Interviewer: The target is the hemocin immunity protein from Pasteurellaceae: MGVIGPHEGKELDLMLRGLKNLALFYTDYNIPDGFIPYLESGFFKVKKIRINISNKNFFYYYIIYKQKHKRKAKKLSLLLEKSKNCFNSNYERKIGKLLGYSKDDIEFYIETCIYNTINLIP

The starting nanobody is: QVQLVESGGGMVQPGGSLRLSCAASGFLDDHSFMSWVRRAPGKGPEWVSTINLLNLGTNYADSVKGRFTISRDNAKNTLYLQMNSLKPEDTALYYCAAFIRHNYKQHWGQGTQVTVSS

Designer: All structures and binding effects here come from computation, not measurement.

Interviewer: Numbering sequentially along each chain, what does the binder substitution p.Arg101His do?

Designer: Arg101, in CDR3, forms a salt bridge with target Glu92 and hydrogen bonds to the backbone of Ser83 and Cys86. The substitution is predicted to impair binding. The variant cannot be placed reliably, but histidine, shorter and mostly neutral, probably cannot maintain that network.

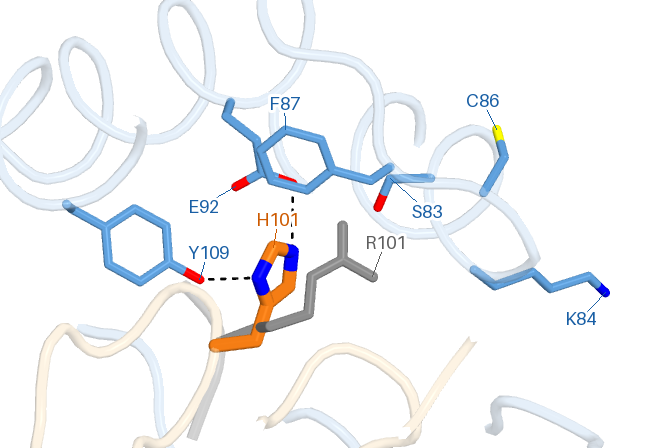
The p.Arg101His site near target Ser83, Cys86 and Glu92, with the old side chain gray, the new one orange and target residues blue. Throughout, dashed lines are the polar contacts of just the one model drawn; only those that persist from model to model count as bonds in the text.

Interviewer: What about p.Asp30Val + p.Leu53Pro?

Designer: Asp30 in CDR1 grazes target Ser54, while Leu53 in CDR2 has no consistent partner. The pair is superior by the score and becomes the running best. Val30 rests against target Ile53, and Pro53 still lacks a partner. The hydrophobic contact may help, though neither substitution is tested alone.

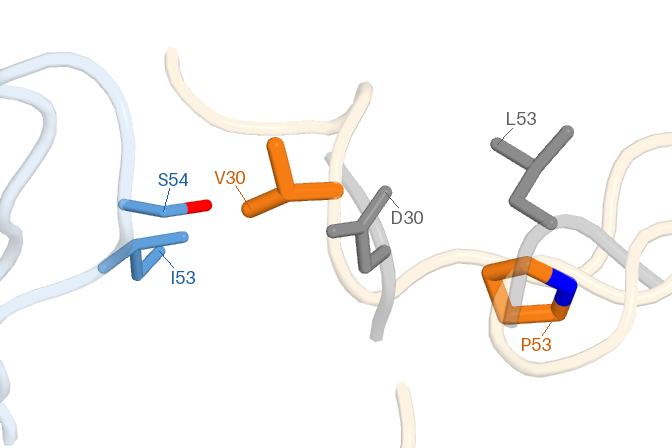
The p.Asp30Val + p.Leu53Pro sites, with target Ile53 and Ser54.

Interviewer: And p.Arg101Trp on that background?

Designer: Arg101 still links target Ser83, Cys86 and Glu92. The predicted effect is negative. Tryptophan lies against target Cys86 and Phe87, and contacts shift elsewhere, but the packing apparently cannot repay the lost polar bonds.

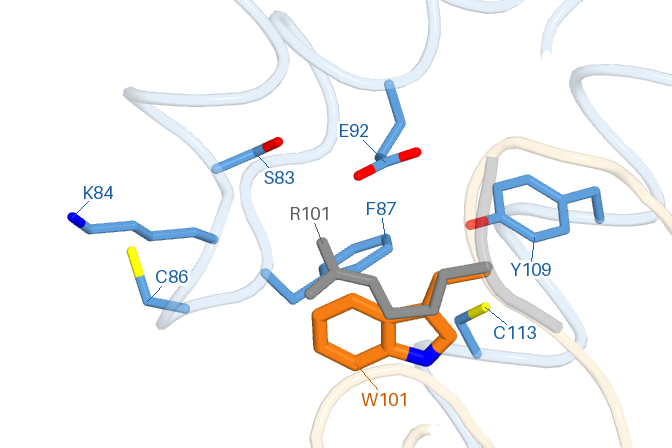
The p.Arg101Trp site, with target Cys86, Phe87 and Glu92.

Interviewer: How does p.Phe27His + p.Thr50Gln fare?

Designer: Phe27 in CDR1 touches target Ile53 and Phe59, its backbone bonding to Asp28. Thr50 in CDR2 meets target Asn116 and the Ile118 backbone. The pair is predicted to be tolerated, leaving the running best unchanged. His27 adds hydrogen bonds to target Asp28, Asn57 and the Phe58 backbone, and Gln50 to Asn116. These may merely offset the lost contacts with target Ile53 and Ile118.

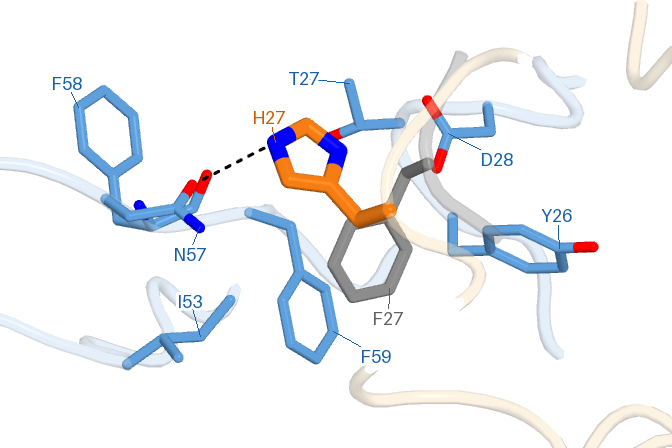
The p.Phe27His site, with target Asp28, Asn57 and Phe59.

Interviewer: What happens with p.Lys105Pro?

Designer: Lys105 in CDR3 makes salt bridges with target Glu8 and Glu11 and a hydrogen bond to Tyr29. Proline is predicted to be severely damaging, and no dependable arrangement emerges. It removes the charge and restricts the backbone, either of which could be responsible.

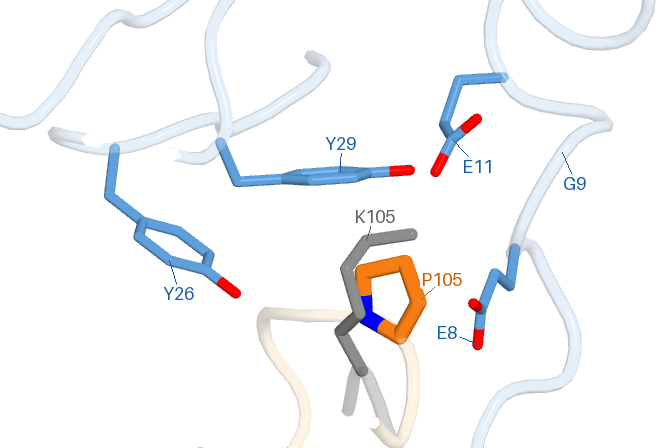
The p.Lys105Pro variant overlaid on the earlier pose, with target Glu8, Glu11 and Tyr29.

Interviewer: And p.Asn103Ile + p.Lys105Thr?

Designer: Asn103 in CDR3 sits against target Leu24 and Tyr26, its backbone bonding to Tyr101, while Lys105 holds the glutamates and Tyr29. The predicted effect is neutral, so neither is kept. Ile103 preserves its predecessor's contacts, and Thr105 touches only target Tyr29. The salt bridges therefore seem dispensable, unless isoleucine compensates.

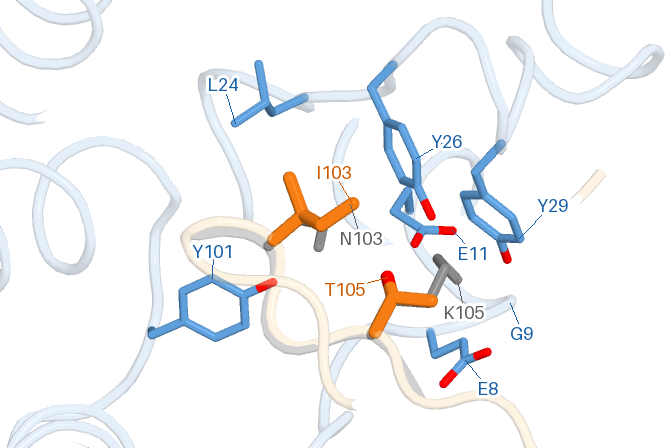
The p.Asn103Ile + p.Lys105Thr sites, with target Glu8, Leu24, Tyr26 and Tyr29.

Interviewer: What comes of p.Phe27Trp + p.Asn103Trp?

Designer: Phe27 contacts target Asp28, Ile53 and Phe59, and Asn103 contacts target Leu24, Tyr26 and Tyr101. This variant is inferior by the score. Trp27 retains only the backbone bond to Asp28, while Trp103 meets target Phe25 and Tyr26 but loses Leu24 and Tyr101. Either ring may be too bulky.

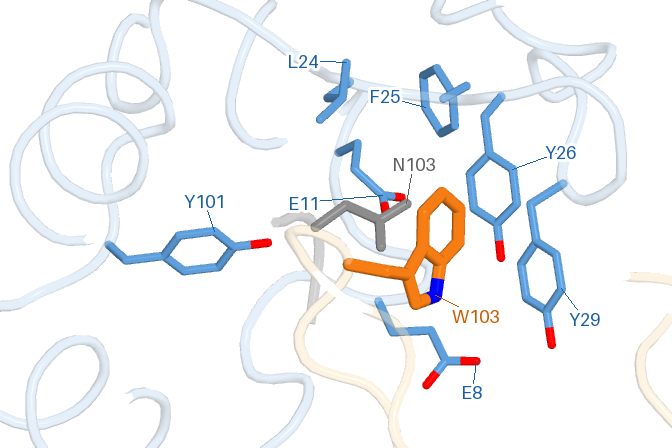
The p.Asn103Trp site, with target Leu24, Phe25, Tyr26 and Tyr101.

Interviewer: How about p.Phe99Met + p.His102Tyr?

Designer: In CDR3, Phe99 touches target Ile4, Tyr109, Ile118 and Leu120. His102 nestles against target Leu80 and Ile95 and bonds to Ser83 and Glu92. The pair is level by the score and is not adopted. Tyr102 reaches target Leu24 and Tyr61 but loses the Glu92 hydrogen bond, and Met99 keeps only Ile4 and Tyr109. Gains and losses plausibly cancel.

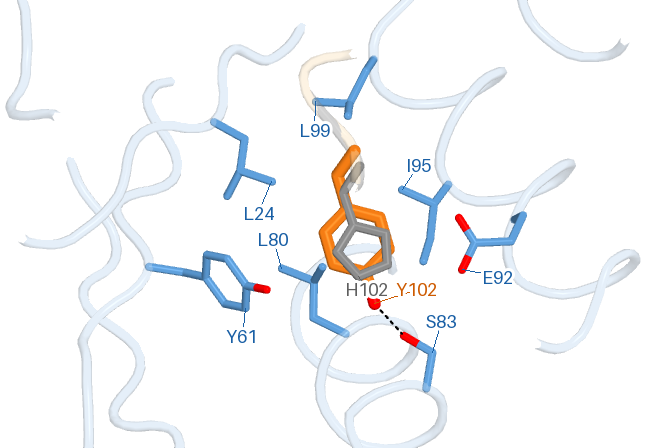
The p.His102Tyr site, with target Leu24, Tyr61, Leu80 and Glu92.

Interviewer: What does p.Arg101Glu do?

Designer: It reverses the charge of the residue joining target Glu92, Ser83 and Cys86, and is predicted to impair binding. There is no trustworthy structure, but repulsion from Glu92 is a reasonable guess.

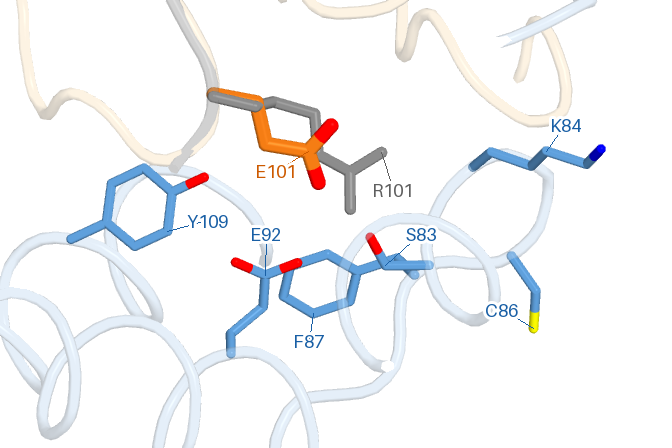
The p.Arg101Glu site, with target Ser83, Cys86 and Glu92.

Interviewer: And the round with p.Phe99Leu + p.Lys105Arg?

Designer: Phe99 lies against target Ile4, Tyr109, Ile118 and Leu120, and Lys105 engages target Glu8, Glu11 and Tyr29. Together the substitutions are predicted to improve binding, and both carry forward. Leu99 touches target Ile4, Tyr109 and Thr112. Arg105 keeps the salt bridges and adds target Tyr26, although binder Phe27 loses its Asp28 bond. A better fit at either site could explain the gain.

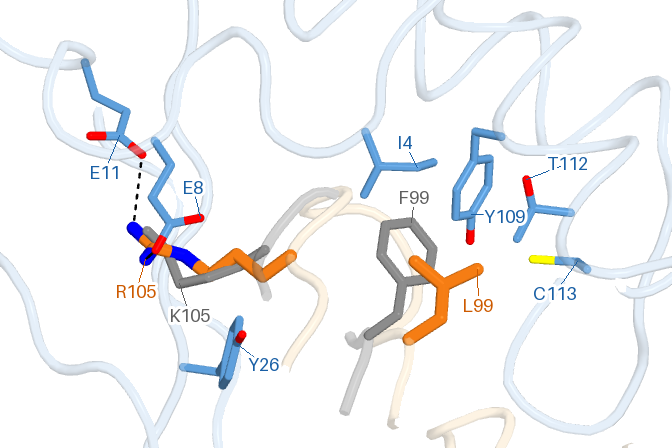
The p.Phe99Leu + p.Lys105Arg sites, with target Ile4, Glu8, Tyr26 and Thr112.

Interviewer: What about p.Phe27Val + p.Asn59Asp?

Designer: Phe27 now only skims target Asp28, as Asn59 in CDR2 does target Asn116. Predicted binding is essentially unchanged, and the running best stays. Val27 remains peripheral, and Asp59 settles against Asn116, apparently adding little.

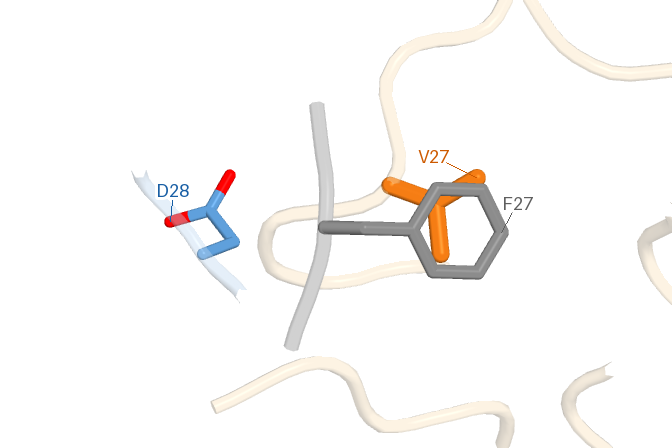
The p.Phe27Val site, with target Asp28.

Interviewer: How does p.Arg101His fare on this running best?

Designer: Arg101 has the same target partners, Ser83, Cys86 and Glu92. The predicted effect is again negative. His101 hydrogen bonds to Glu92, but the salt bridge and both bonds to the backbone disappear, suggesting that arginine's reach and charge matter.

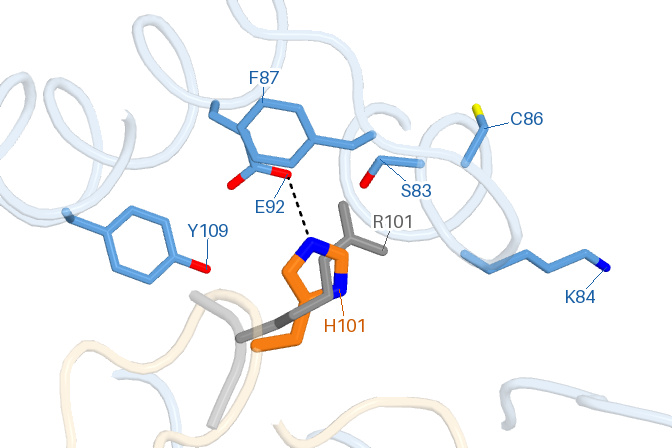
The p.Arg101His site, with target Ser83, Cys86 and Glu92.

Interviewer: And p.Phe33Thr?

Designer: Phe33 in CDR1 touches target Cys113. Threonine is predicted to be advantageous and joins the running best. It keeps that contact, while binder Trp47, Thr50 and Asn55 gain target Tyr115, Ile114 and the Phe87 backbone, respectively. Some other contacts go, but the smaller side chain may let this face seat better.

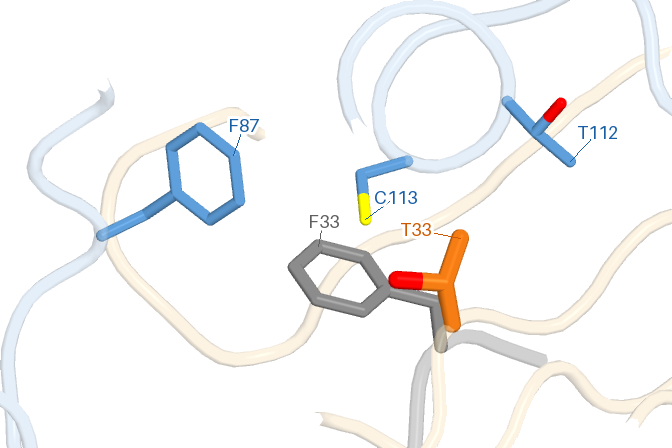
The p.Phe33Thr site, with target Phe87, Thr112 and Cys113.

Interviewer: What follows from p.His102Met?

Designer: His102 sits among target Tyr61, Leu80 and Ile95, bonding to Glu92 and, through its backbone, Tyr109. The variant is far inferior by the score and has no reliable placement. Since tyrosine is tolerated in an earlier pair, this pocket may need a ring that can hydrogen bond.

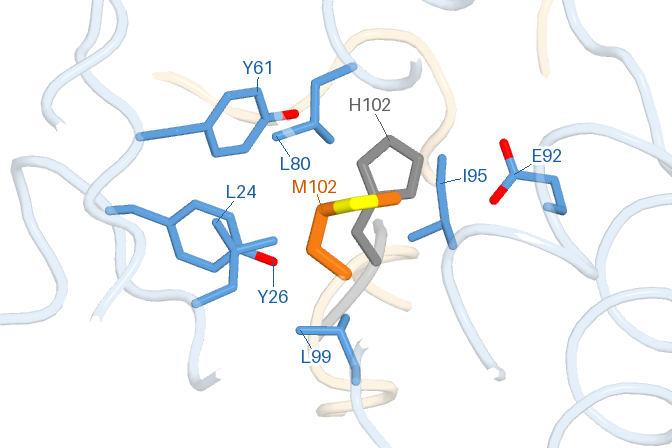
The p.His102Met site, with target Tyr61, Leu80, Glu92 and Ile95.

Interviewer: How about p.His31Leu + p.Asn103Asp?

Designer: His31 in CDR1 leans on target Phe59, and Asn103 contacts target Tyr26, Tyr101 and the Leu24 backbone. The pair is predicted to be damaging. Leu31 only brushes target Ile53 and Lys84. Asp103 loses the Leu24 bond, perhaps because its side chain lacks a hydrogen bond donor. Either loss could be responsible.

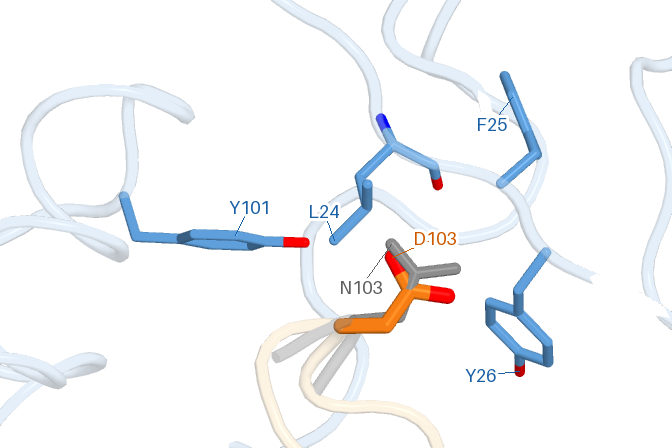
The p.Asn103Asp site, with target Leu24, Tyr26 and Tyr101.

Interviewer: And p.His31Arg?

Designer: His31 again starts against target Phe59. The predicted effect is positive, giving a new running best. Arg31 keeps Phe59, adds target Ile53 and Lys84, and hydrogen bonds to Tyr61 and the Lys84 backbone. Its long stem and polar tip probably let it pack and bond at once.

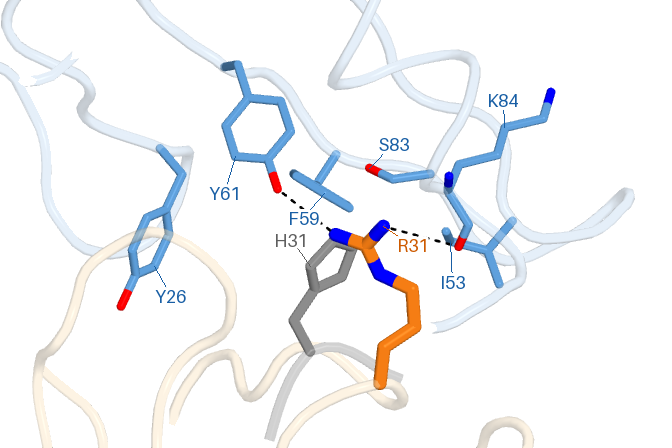
The p.His31Arg site, with target Ile53, Phe59, Tyr61 and Lys84.

Interviewer: Which design is best overall?

Designer: The one carrying p.Asp30Val + p.His31Arg + p.Phe33Thr + p.Leu53Pro + p.Phe99Leu + p.Lys105Arg. It is far superior to the start by the score, with a confidently predicted interface.

Its sequence is: QVQLVESGGGMVQPGGSLRLSCAASGFLDVRSTMSWVRRAPGKGPEWVSTINPLNLGTNYADSVKGRFTISRDNAKNTLYLQMNSLKPEDTALYYCAALIRHNYRQHWGQGTQVTVSS

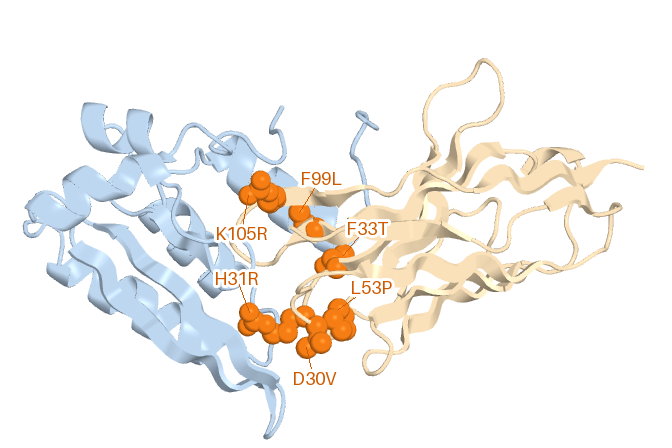
The final complex, with the target pale blue, the binder pale orange and side chains that differ from the start as orange spheres.

Interviewer: What does this target want from a binder?

Designer: The predictions favor a CDR3 anchored at target Glu92, with arginine at binder position 101 and a polar ring at 102, histidine or perhaps tyrosine. In CDR1 they favor arginine at 31, reaching target Tyr61 and Lys84, and the smaller threonine at 33.

Evidence from pairs is less certain. It supports leucine at binder position 99 against target Ile4 and Tyr109, arginine at 105 beside target Glu8, and valine at 30 with proline at 53. Binder positions 27 and 103 accept some variety.

The predictions disfavor histidine, tryptophan or glutamate at 101, tryptophans together at 27 and 103, and Leu31 combined with Asp103. They count most heavily against methionine at 102 and proline at 105.